# An antibody Fv against the helix and sheet of a DUF1330 protein

The target was a small DUF1330 domain-containing protein from Pseudomonadota.

Target sequence: MTAYFLAFGTVRDPDKLAEYIDRSGPSVAAFGGEFVGVSDQTQVLAGVHAHPRTAMFTFPDAATCRAWFESPMYHELEGLREAAADFVFLVFDV

Starting Fv: VH: QVQLQQSGAELVKPGASVKLSCKASGYFFSYSRVNWVRQRPEQGLEWIGWIFSAFGATQYNEKFKGKATLTTDTSSSTAYMQLSRLTSEDSAVYFCARLDGFQNKAYWGQGTLVTVSA VL: DIVMTQSPATLSVTPGDRVSLSCRASQSISDYLHWYQQKSHESPRLLIKYASTRLSGIPSRFSGSGSGSDFTLSINSVEPEDVGVYYCQNIQSSNSTFGAGTKLELK

The site combined a helical stretch from Pro14 to Pro26, carrying the charged Asp15, Glu19, Asp22 and Arg23, with neighbouring strands that contributed Val11, Phe35, Val38, Arg53 and Phe57. Asp40 lay in an adjoining loop.

Binder residues are marked VH or VL, unmarked residues belong to the target, and numbering is sequential along each chain. Every structure and binding outcome here was predicted by computation, not measured. Each round began from the reference, the best design up to that point.

## The VH loops across helix and sheet

Round 1 paired VH Y31L with VL T53S. VH Tyr31, in CDR-H1, had rested against Val38 and Ser39, while VL Thr53 grazed Pro26. The calculation favored the pair, which became the reference. VH Leu31 kept Val38 and gave up Ser39, and VL Ser53 still only brushed Pro26. An aliphatic side chain may suit the valine, but neither replacement was tested alone.

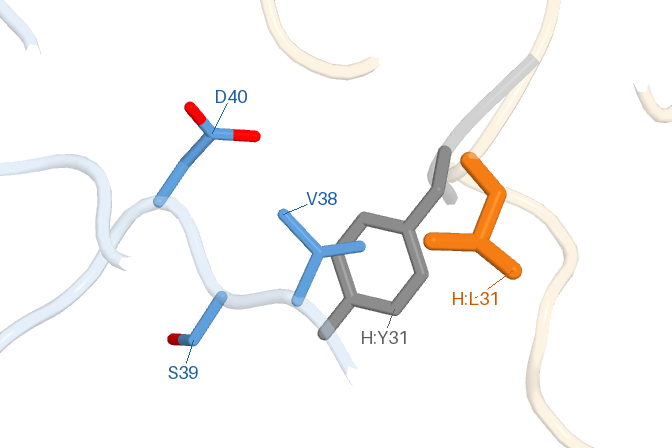
VH Y31L, with the old side chain gray, the new one orange, and target residues Val38, Ser39 and Asp40 blue. Dashes in these pictures mark polar contacts in a single prediction; the description keeps to bonds found in a majority of the models.

Round 2 combined VH G101Y, where the CDR-H3 glycine skimmed Ile21, Asp22 and Gly25, with VL S93N, where the serine just reached Asp15. The predicted effect was strongly negative. VH Tyr101 lay against Ile21 and Gly25, and VL Asn93 hydrogen-bonded to Asp15, but VH Phe102 lost Ile21 and Val38. The added bulk probably pushed that neighbouring ring partly out of its seat.

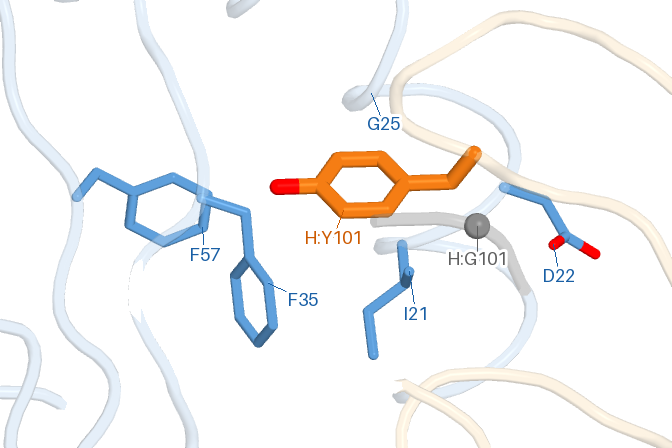
VH G101Y beside target Ile21, Asp22, Gly25, Phe35 and Phe57.

In round 3, VH G101Y came with VH F102Y. Next to the lightly engaged glycine, VH Phe102 had nestled among Ile21, Phe35, Val38 and Phe57. This variant was heavily disfavored and could not be placed reliably on the target. A hydroxyl is costly to bury among nonpolar side chains, although crowding at VH position 101 may have been enough.

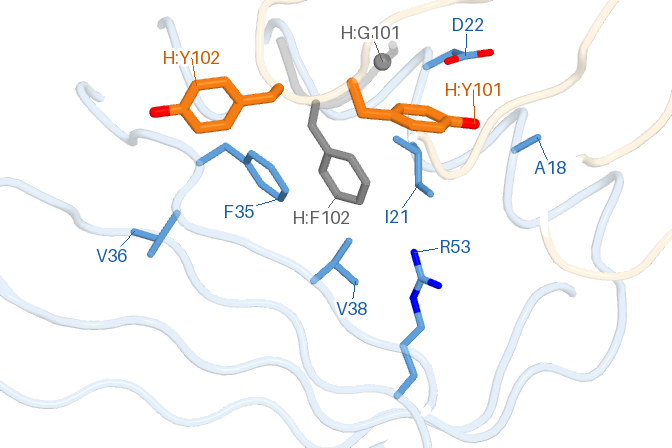
VH G101Y and F102Y laid onto the reference pose, near target Ile21, Asp22, Phe35 and Val38.

Round 4 made VH F55Y and VH G101D. VH Phe55, in CDR-H2, had covered Val11, Pro14, Leu17 and Asp40, while the glycine sat beside the helix. The calculation disfavored this by a wide margin. VH Tyr55 gained a hydrogen bond to Asp40 but lost Leu17. VH Asp101 pressed against Ile21 and Asp22, and VH Phe102 again lost Val38. Repulsion between the two aspartates plausibly added to the crowding.

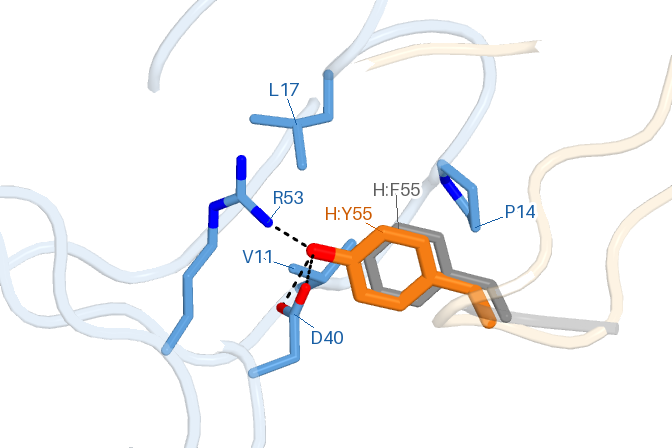
VH F55Y with target Val11, Pro14, Leu17, Asp40 and Arg53.

Round 5 brought VH S30N, G56D and Q103R. Of the old residues, only VH Gln103 had a steady partner, Phe35. The predicted effect was positive, and all three replacements entered the reference. VH Arg103 also leaned on Phe35, while the other two still made no lasting contact. Arginine can lie well against an aromatic ring, but the contacts did not reveal the source of the gain.

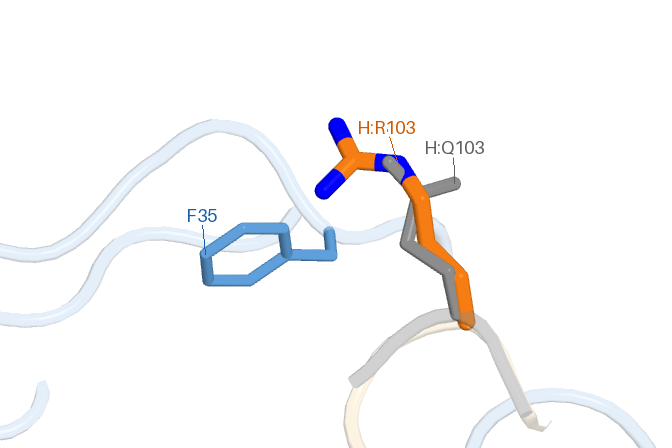
VH Q103R next to target Phe35.

## The charged helix face and its flanks

Round 6 joined VH R103L, at the Phe35 contact, to VL D31N and Y32Q in CDR-L1. VL Asp31 had formed a salt bridge with Arg23, and VL Tyr32 had lain against Glu19 and hydrogen-bonded to it. The combination was strongly disfavored, and no dependable binding geometry emerged. Asparagine cannot supply the charge for that bridge, which was one likely cost.

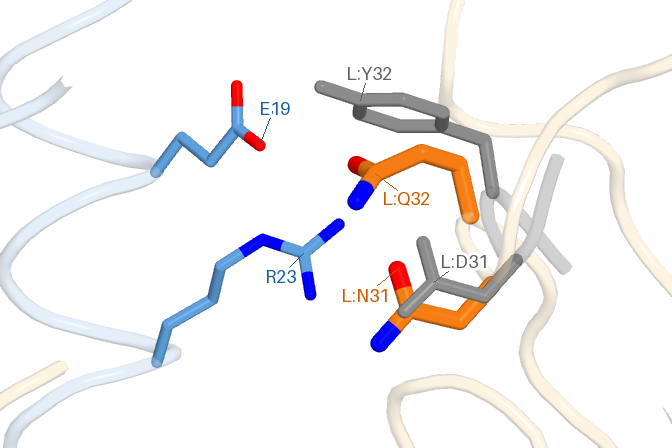
VL D31N and Y32Q laid onto the reference pose, with target Glu19 and Arg23.

Round 7 tried VL D31F and Y50R, changing both the partner of Arg23 and the CDR-L2 tyrosine that spanned Glu19, Asp22 and Arg23. A large negative effect was predicted, with the Fv's placement left uncertain. Removing an acid and adding a base may have made this surface repel Arg23.

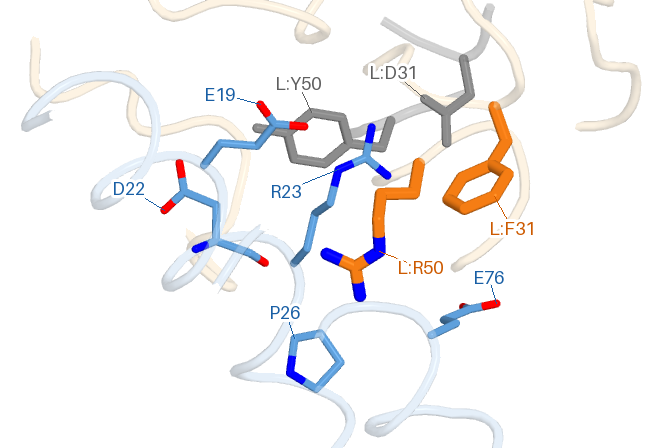
VL D31F and Y50R laid onto the reference pose, near target Glu19, Asp22, Arg23 and Pro26.

Round 8 introduced VH A54K, where alanine had scarcely reached Asp40, and VH R103V, where arginine had met Phe35. The calculation came out heavily against it. VH Lys54 contacted Asp40 without forming a salt bridge, and VH Val103 retained Phe35. Asp22 lost its contact with VH Leu99, traded a backbone hydrogen bond to VL Lys49 for a salt bridge, and came close to VH Asp100. That meeting of acids may have offset the new interactions.

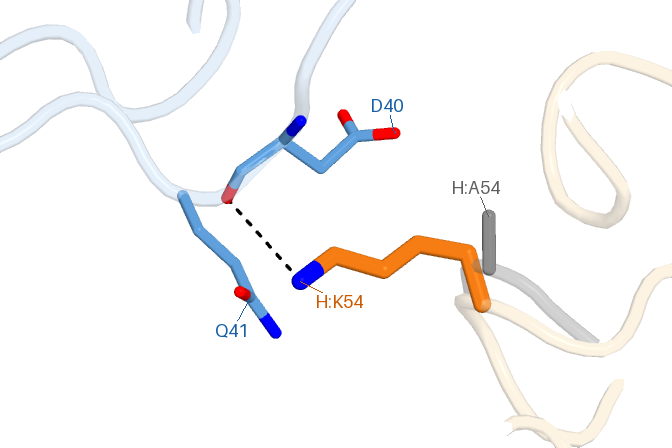
VH A54K beside target Asp40 and Gln41.

Round 9 reached across the site with VH R33V, VH F102V and VL Y50E. VH Arg33 had made a salt bridge to Asp15 and touched Ala18, VH Phe102 had occupied the nonpolar patch, and VL Tyr50 had lain along the helix. The predicted effect was sharply negative, and the calculation settled on no trustworthy complex. Valines could presumably replace neither the charge nor the ring, and glutamate would have faced Glu19 and Asp22.

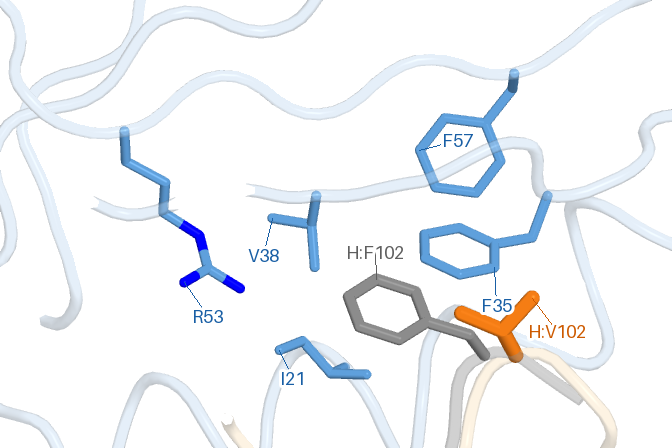
VH F102V laid onto the reference pose, among target Ile21, Phe35, Val38, Arg53 and Phe57.

## The rim of the site

Round 10 revisited the residues beside Asp40 and Phe35 with VH A54G and R103E. The pair was disfavored, though less severely than the round 8 pair. VH Gly54 remained marginal, VH Glu103 let go of Phe35, and VH Leu31 and VH Phe102 both lost Val38. A carboxylate is a poor partner for an aromatic face, which may have loosened the hold on the sheet.

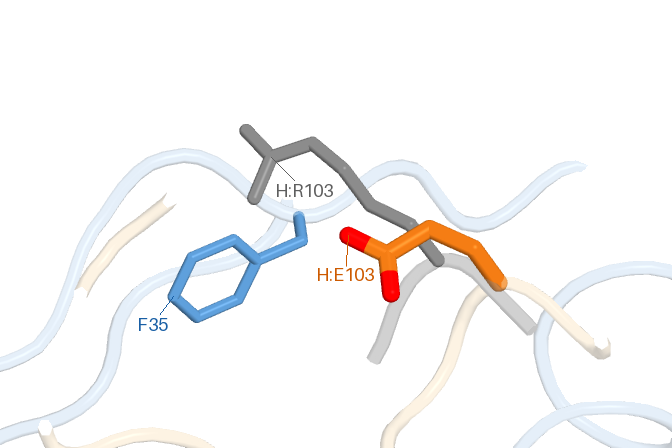
VH R103E beside target Phe35.

Round 11 tested VH F28T and VL Y32H. VH Phe28 had no persistent partner, whereas VL Tyr32 engaged Glu19 through packing and a hydrogen bond. The predicted effect was essentially neutral, and the reference was kept. VL His32 preserved the hydrogen bond without the packing, and VH Thr28 stayed unengaged. The polar contact may therefore have mattered more than ring size.

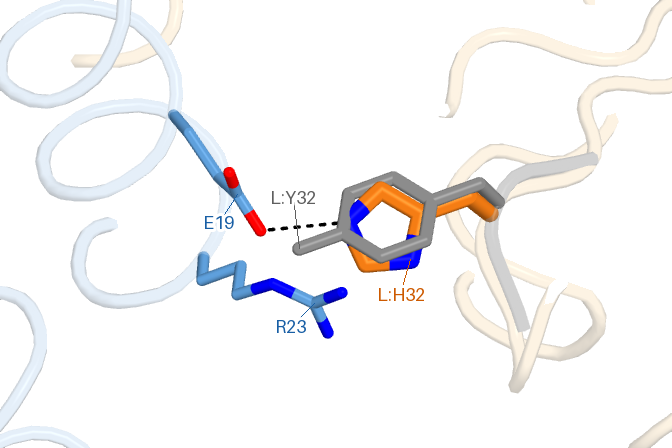
VL Y32H with target Glu19 and Arg23.

In round 12, VH F28Y changed the same unengaged phenylalanine, and VL D31Y replaced the aspartate paired with Arg23. The calculation strongly disfavored the result. The Fv shifted on the target: VH Tyr28 reached Ala29, VL Tyr31 merely grazed Glu19, and VH Arg103 left Phe35. The salt bridge had probably helped to set the orientation, although the new VH contact could also have moved it.

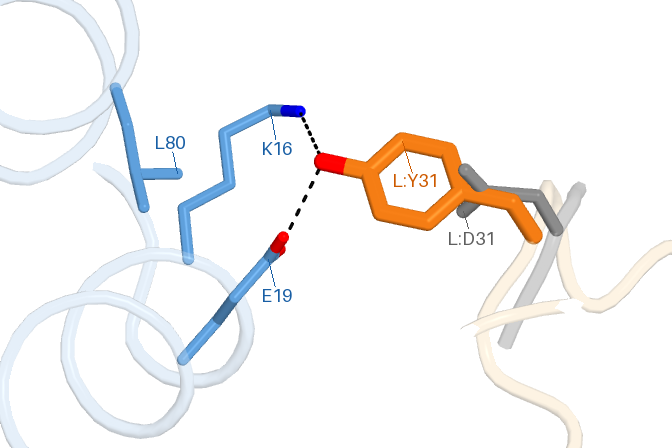
VL D31Y with the old binder laid onto the new pose, near target Lys16, Glu19 and Leu80.

## CDR-H3 along the helix

Round 13 made VH L99I, G101P and N104T. In the reference, VH Leu99 rested on Asp22, the backbone of VH Gly101 now hydrogen-bonded to that aspartate, and VH Asn104 brushed Pro26. The predicted effect was large and negative. VH Pro101 contacted Ile21 and Asp22 without the hydrogen bond, VH Ile99 nearly lost Asp22, and VH Thr104 settled onto Pro26. VH Phe102 slid from Val38 toward Gly25 and Val28, and VH Arg103 lost Phe35. Proline, rigid and lacking an amide hydrogen, may have reshaped the loop.

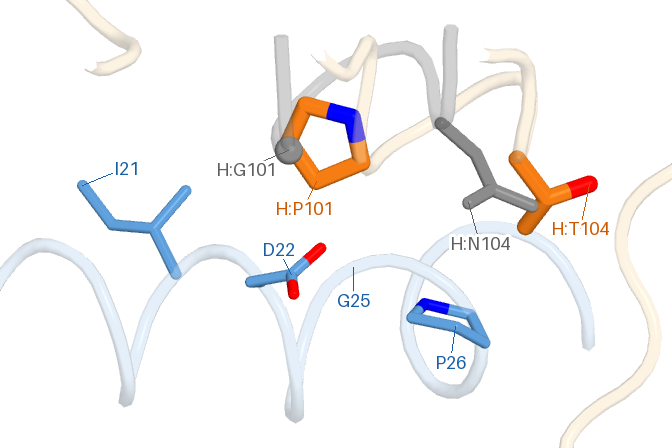
VH G101P and N104T with target Ile21, Asp22, Gly25 and Pro26.

Round 14 combined VH F102L, VH R103K and VL D31Q, at residues that had engaged the nonpolar patch, Phe35 and Arg23 respectively. This set was heavily disfavored by the calculation, which gave no reliable orientation. A smaller hydrophobe and a missing negative charge were both plausible causes, and the lysine's share could not be separated.

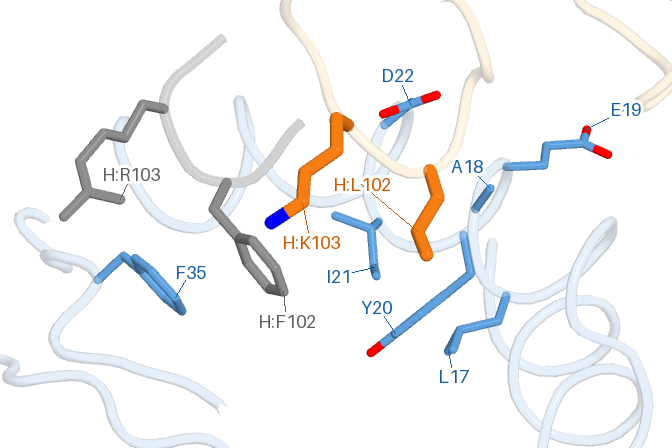
VH F102L and R103K laid onto the reference pose, near target Leu17 through Asp22 and Phe35.

Round 15 made VH F52G, G101W and N104W. VH Phe52 had lain on Pro14, VH Gly101 had bonded to Asp22, and VH Asn104 had just reached Pro26. The predicted effect was strongly negative, with the binding mode unresolved. The tryptophans probably lacked room against the helix, while the CDR-H2 glycine offered Pro14 no side chain.

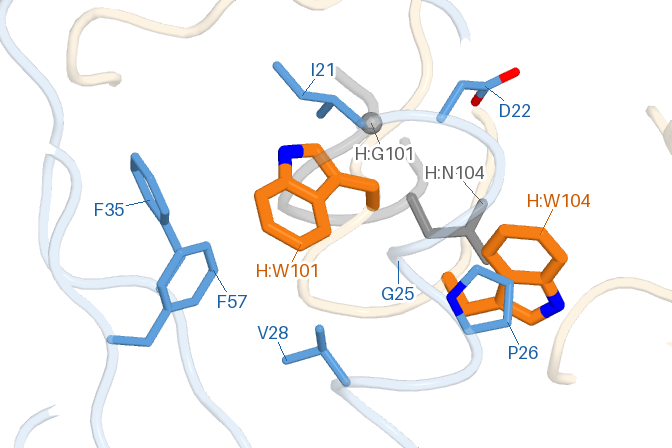
VH G101W and N104W near target Ile21, Asp22, Gly25, Pro26 and Phe35.

## The whole interface

The best design was the round 5 reference, carrying VH S30N, Y31L, G56D and Q103R with VL T53S. The calculation favored it greatly over the start and modelled its interface with confidence.

Final Fv: VH: QVQLQQSGAELVKPGASVKLSCKASGYFFNLSRVNWVRQRPEQGLEWIGWIFSAFDATQYNEKFKGKATLTTDTSSSTAYMQLSRLTSEDSAVYFCARLDGFRNKAYWGQGTLVTVSA VL: DIVMTQSPATLSVTPGDRVSLSCRASQSISDYLHWYQQKSHESPRLLIKYASSRLSGIPSRFSGSGSGSDFTLSINSVEPEDVGVYYCQNIQSSNSTFGAGTKLELK

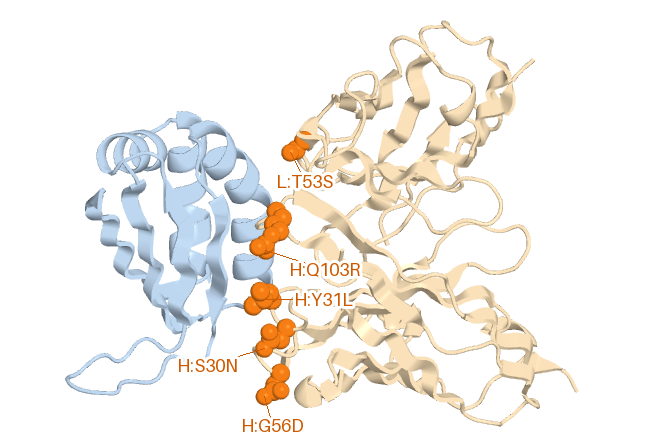
The final complex, with the target pale blue, the binder pale orange, and side chains that differ from the start as orange spheres.

The predictions favored a binder that met the sheet with nonpolar surface and the helix with complementary charges. VH Phe102 sat among Ile21, Phe35, Val38 and Phe57, supported by a leucine at VH 31 and a long arginine at VH 103. The rings of VH Phe52 and VH Phe55 covered the Pro14 end. Along the helix, VH Arg33 paired with Asp15, VL Asp31 paired with Arg23, and VL Tyr50 spread over Glu19, Asp22 and Arg23. Either tyrosine or histidine at VL 32 could hydrogen-bond to Glu19.

Every variant that replaced VH Gly101, VH Phe102 or VL Asp31 was strongly disfavored, although each carried other replacements too. Taken together, the predictions favored keeping that glycine, that ring and that acid, avoiding new negative charge near Asp22, and passing up extra contacts that drew CDR-H3 away from Val38 and Phe35.